# Designing a minibinder for the transcriptional regulator TrmB

The target is TrmB from Pseudomonadota, possibly a single domain of it: MDHIDRNLLVALHQNAKTTVKALSERVGLSQPSCAERIKRLVERGVIEKFSIQLSPKAVGFPISAIVRVRPFPGEVARVEQVIRDIGEIVQCDKVTGEDAFFCRLHLRSIEELDHCLGRIAHYATTSTSIVRSMPVANRLPPLGGPAPRTSSPSTRP

The starting binder is: GPEDENSLEFRISLRPDPANGGKLKLNFQVILRLSPDPAKAEEAAEFRRIAEEMQRLLEERRRRINQ

This is the structural model for those sequences.
Amino acid sequence: MDHIDRNLLVALHQNAKTTVKALSERVGLSQPSCAERIKRLVERGVIEKFSIQLSPKAVGFPISAIVRVRPFPGEVARVEQVIRDIGEIVQCDKVTGEDAFFCRLHLRSIEELDHCLGRIAHYATTSTSIVRSMPVANRLPPLGGPAPRTSSPSTRP
Amino acid sequence: GPEDENSLEFRISLRPDPANGGKLKLNFQVILRLSPDPAKAEEAAEFRRIAEEMQRLLEERRRRINQ
Repeated sequence: MDHIDRNLLVALHQNAKTTVKALSERVGLSQPSCAERIKRLVERGVIEKFSIQLSPKAVGFPISAIVRVRPFPGEVARVEQVIRDIGEIVQCDKVTGEDAFFCRLHLRSIEELDHCLGRIAHYATTSTSIVRSMPVANRLPPLGGPAPRTSSPSTRP
Repeated sequence: GPEDENSLEFRISLRPDPANGGKLKLNFQVILRLSPDPAKAEEAAEFRRIAEEMQRLLEERRRRINQ
């Protein structure tokens, strides 16, 4: 993946509806060459999909929560299945450590949160935090970063 | 610091209670901290409402389980 590919990924992440014409002008390629690069990024799985990001609040889900889930001994598979069945859980990472699952929920009400937690509580201890804000939203990792060499500049006093 | 921020957390589990013949016992904790900062008063009121509603729902659930 070269610097042109990185610039295309950044531009598409900022606005996936950016035209091939605008992208080609931004990276200094012909439109066919730009389109071919994007096609290859998709084919190689670098771009996994094109989708939308919506505002949960704007669509009637004003409460967001992070739920840490610690299954009881022997219950991990059961908890995973329960999590899969709860539509309000929009993301869940299975992680190392005692809290095996970290879930993000978007909820219509606190009653809905109680209902979701009640389903999990039979098989796990949960710890729930209400999301206050999102100082960093979904953004790309630093693709281009500093030069690939390991040396840092020797400009420190 | 973190003490200057509003905070709200729920901890919940449902386990057999050996002291009560193995009947299920709902254990929960509603942890609320409110910032004294007037600029955060609207969030504080929201967190208080949420905490009170969840406390009520969890107490109702506990009562149903104990019956």

Every structure and outcome here is a computed prediction, and none comes from an experiment.

## The first strand and its neighbors

Does the binder bind better with I to L at position 12, in its first strand? No, it is predicted to bind about the same. Leucine keeps the contact with target L117 and the backbone pairing with T126, and also reaches A121, to no evident benefit. The starting design remains the parent, the best design so far, on which each trial builds.

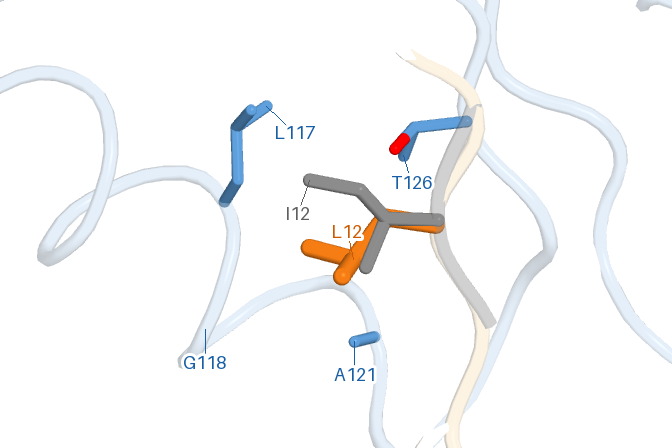
I to L at binder position 12 near target L117, A121 and T126, with the old side chain gray, the new one orange and target residues blue. Throughout, dashed lines are the polar contacts of just the one model drawn; the text goes by what most predictions agree on, which may be fewer bonds.

Does predicted binding rise after N to P at position 6? No, it stays flat. Either residue in this binder loop only grazes target R132, so there is probably little at stake.

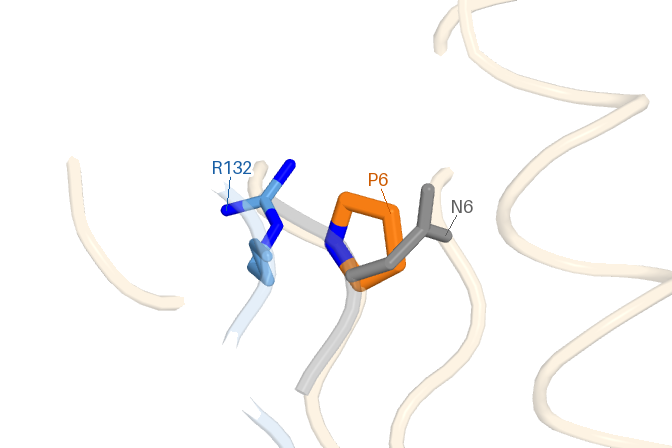
N to P at position 6, beside target R132.

Does I to W at position 12, with I to L at position 50, reduce affinity? Yes, predicted affinity decreases. Tryptophan spreads from target L117 onto G118 and A121, while leucine, in the binder's first helix, keeps the contact with I110. Added contact is no guarantee of improvement, though either substitution could be responsible.

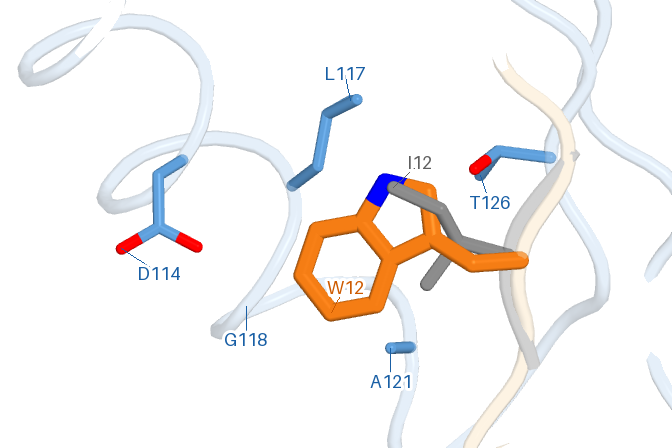
I to W at position 12, near target L117, G118 and A121.

Does E to N at position 9, with R to T at position 61, make a better binder? No, a far worse one in the prediction. Strand residue 9 trades its salt bridge with target R68 for a hydrogen bond to S129. Helix residue 61 loses its salt bridge and hydrogen bond to target D114. Losing these charge pairs plausibly explains the drop.

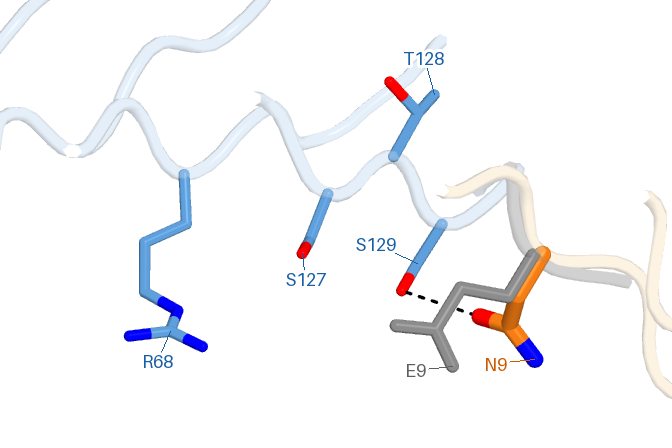
E to N at position 9, with target R68 and S129.

Is binding better with E to A at position 9 alone? No, it is predicted to be worse. Alanine cannot pair with target R68 and merely brushes T128 and S129. The lost salt bridge may matter, and the milder decline hints that the binder's R61 also counted in the previous trial.

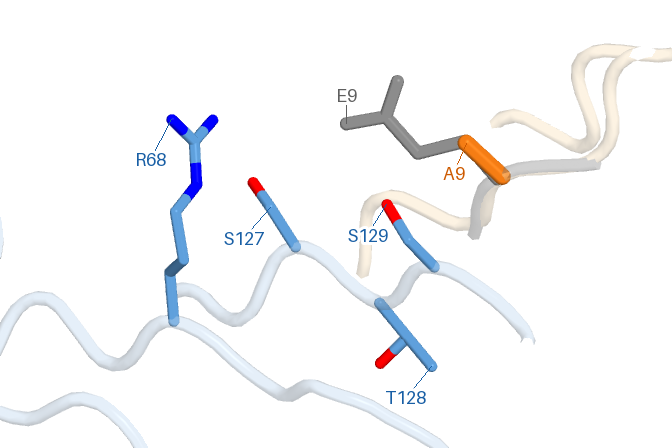
E to A at position 9, with target R68, T128 and S129.

## The helix and the middle of the strand

Does computed binding rise after I to M at position 50? Yes, it rises. Methionine keeps the contact with target I110 and extends to I63, while the binder's L8 and F47 gain contacts with I130. A longer, flexible side chain seems to suit this hydrophobic patch. This design becomes the parent.

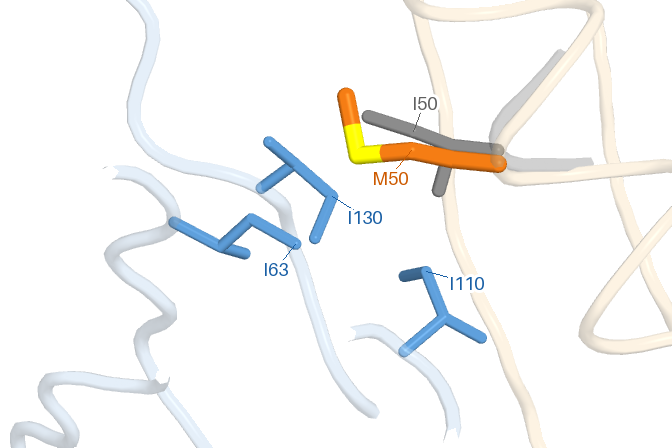
I to M at position 50, among target I63, I110 and I130.

Does I to E at position 12 reduce affinity? No, predicted affinity increases. Glutamate still lies against target L117, presumably through its methylene groups, and keeps the backbone bond to T126. The binder's S13 gains a hydrogen bond to T125, but its L14 loses one to A121, so the contacts offer no clear explanation. E12 joins M50 in the parent.

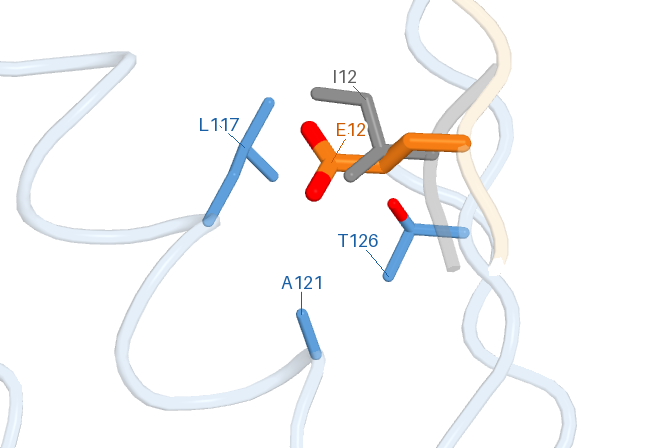
I to E at position 12, near target L117 and T126.

Does R to V at position 11 make a better binder? No, the prediction is much the same. Valine rests against target S127 as arginine does, suggesting that this strand position needs no charge. The parent keeps R11.

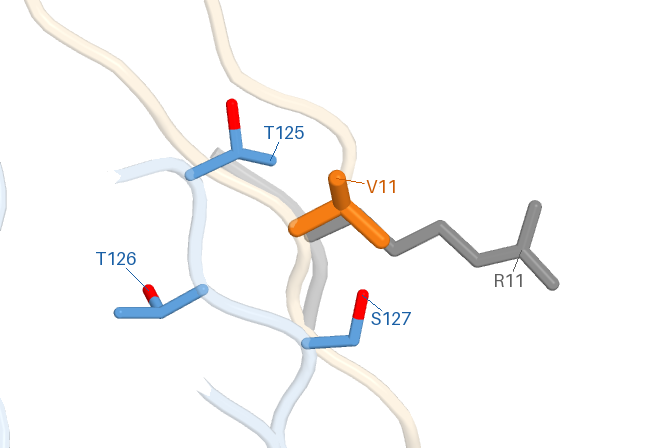
R to V at position 11, beside target S127.

Is binding better with L to R at position 14? No, it is predicted to be worse. Leucine sits against target A121 and H122. Arginine touches H122 and F72 and hydrogen-bonds to the A121 backbone, but the binder's E12 loses L117 and its R15 loses F72. The long, charged side chain may unsettle its neighbors.

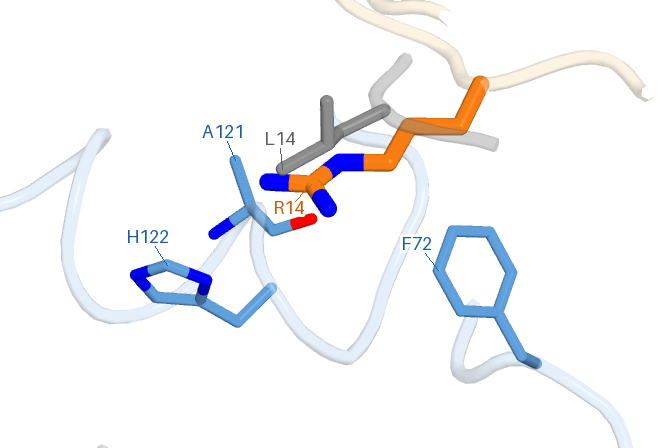
L to R at position 14, with target F72, A121 and H122.

Does predicted binding rise after E to Q at position 9 and E to D at position 12? No, it falls sharply. In this parent, E9 already lacks its salt bridge to target R68, and glutamine only skims T128 and S129 as it does. Aspartate keeps the charge at 12 but no longer reaches target L117, which makes it the likelier cause.

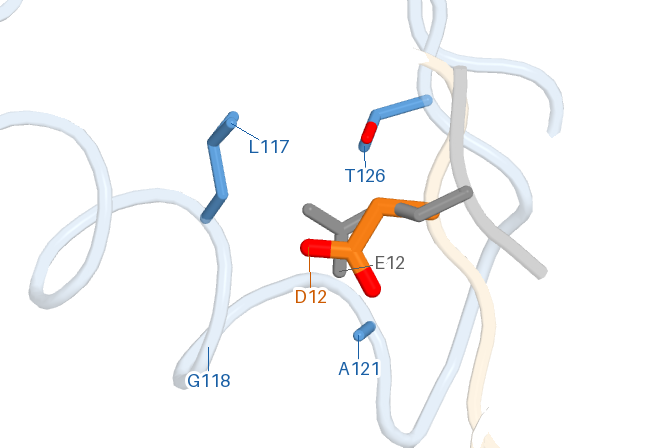
E to D at position 12, near target L117 and T126.

## Along the strand's length

Does L to F at position 14, with R to T at position 15, reduce affinity? Yes, predicted affinity drops steeply. Phenylalanine keeps target A121 but exchanges H122 for F72. Threonine gives up arginine's contact with F72 and finds no lasting partner. This trial cannot separate the two effects.

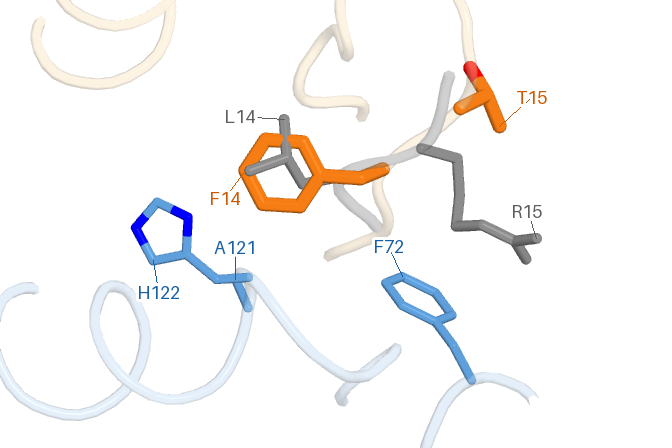
L to F at position 14 and R to T at position 15, near target F72, A121 and H122.

Does L to F at position 8, with E to N at position 12, make a better binder? No, the modelled binder is far worse. F8 preserves leucine's packing and backbone bond with target I130, though the binder's F10 loses touch with that residue. Asparagine adds hydrogen bonding to T126 but, like aspartate, leaves L117. Shortness at 12 may be costly, although neither trial isolates it.

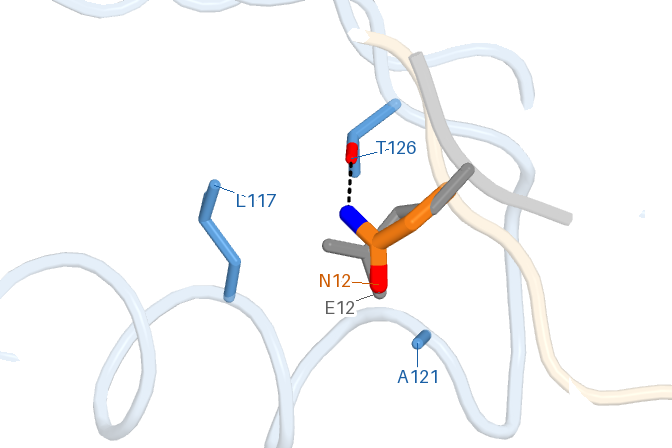
E to N at position 12, near target L117 and T126.

Is binding better with E to Q at position 9 and L to I at position 14? No, it is predicted to be about the same. Glutamine again only skims the target. Isoleucine retains target A121 and H122 and restores the backbone bond to A121. Both seem tolerated, which points further toward D12 in the earlier pairing with Q9. The parent is unchanged.

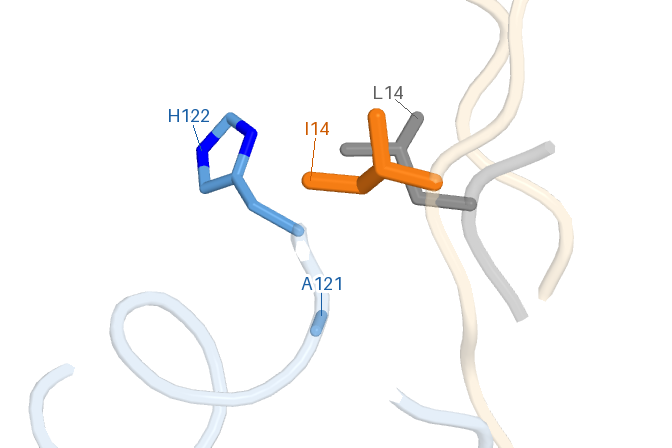
L to I at position 14, against target A121 and H122.

Does computed binding rise after F to L at position 10 and E to L at position 12? No, it falls a long way. L10 keeps the backbone bond to target T128 but loses the ring's packing against L113, T128 and I130. L12 touches L117 and A121. Losing the ring probably hurts, but so may giving up the favorable glutamate.

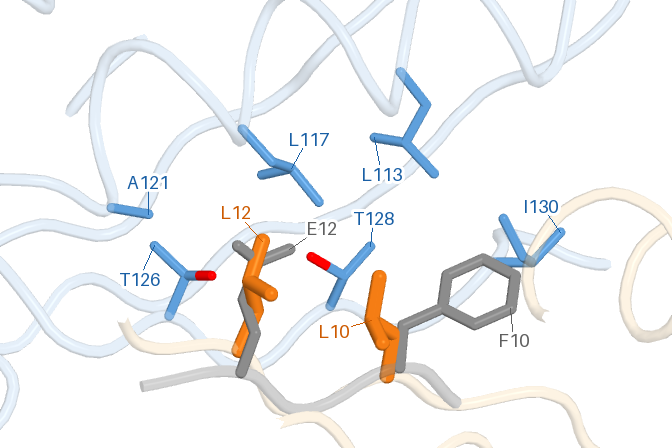
F to L at position 10 and E to L at position 12, with target L113, L117, T128 and I130.

Does L to F at position 14 alone reduce affinity? Yes, predicted affinity decreases. The ring contacts target A121 and H122 as leucine does, but the binder's R15 loses F72, perhaps because of the added bulk. The decline is smaller than with T15 included, suggesting that threonine carries a cost of its own.

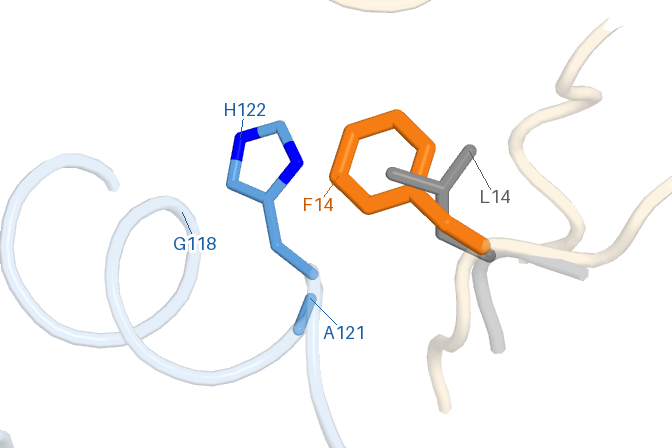
L to F at position 14, against target A121 and H122.

## The helix's near end and the strand

Does E to W at position 43 make a better binder? No, a worse one by prediction. This helix glutamate forms a salt bridge with target R132, which tryptophan hardly contacts. Opposite charge appears to serve better here than a large ring.

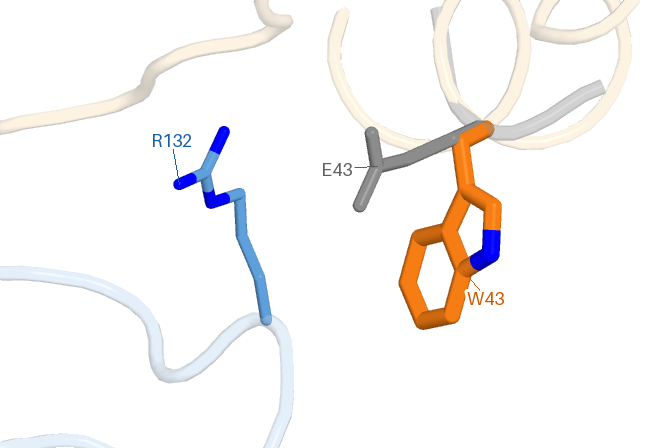
E to W at position 43, beside target R132.

Is binding better with R to K at position 11 and K to G at position 40? Yes, it is predicted to be better. Lysine meets target S127 just as arginine does, and loop position 40 has no stable target contact before or after. The contacts do not explain the gain or say which substitution supplies it. Both are kept.

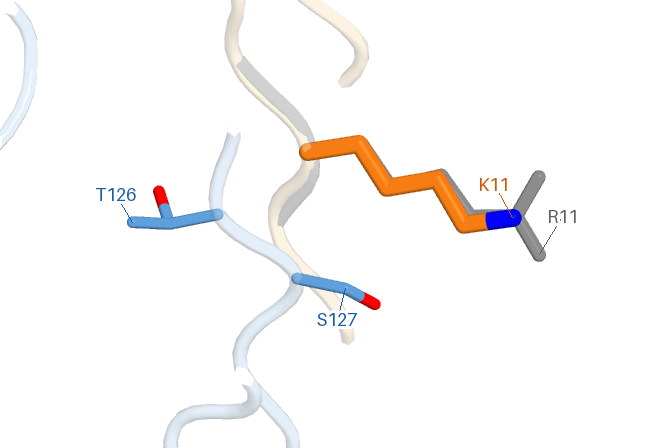
R to K at position 11, near target T126 and S127.

## What the target wants

The best design carries K11, E12, G40 and M50. It is predicted to bind far better than the start, with a confidently modelled interface: GPEDENSLEFKESLRPDPANGGKLKLNFQVILRLSPDPAGAEEAAEFRRMAEEMQRLLEERRRRINQ

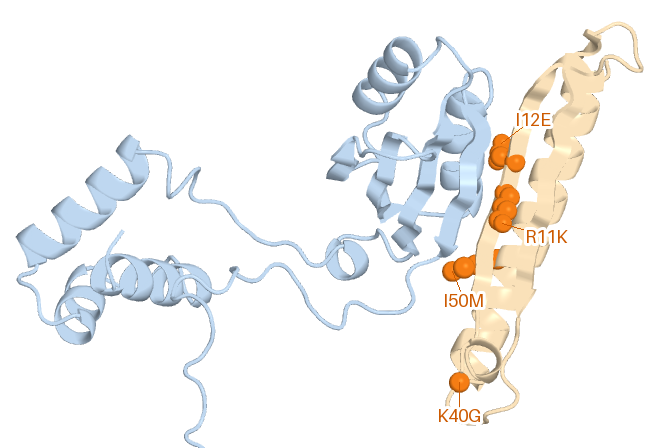
The final complex, with the target pale blue, the binder pale orange and the side chains that differ from the start as orange spheres.

The predictions favor a binder strand whose backbone pairs, at positions 8, 10 and 12, with target I130, T128 and T126. Along it, they suggest an aromatic ring at 10 against target L113 and I130, glutamate at 12 reaching L117, leucine or isoleucine at 14 against A121 and H122, and arginine at 15 beside F72. Position 11 accepts varied side chains.

On the binder's helix, they favor methionine at 50 for target I63 and I110, with the untested F47, M54 and L57 supplying further packing. Complementary charges flank these residues: binder E43 and E5 pair with target R132, and binder R61 with D114.

The predictions argue against arginine or phenylalanine at 14, tryptophan at 43 and alanine at 9. On the weaker evidence of paired substitutions, they also discourage aspartate, asparagine or tryptophan at 12, leucine at 10 and threonine at 61. Threonine at 15 appears costly too.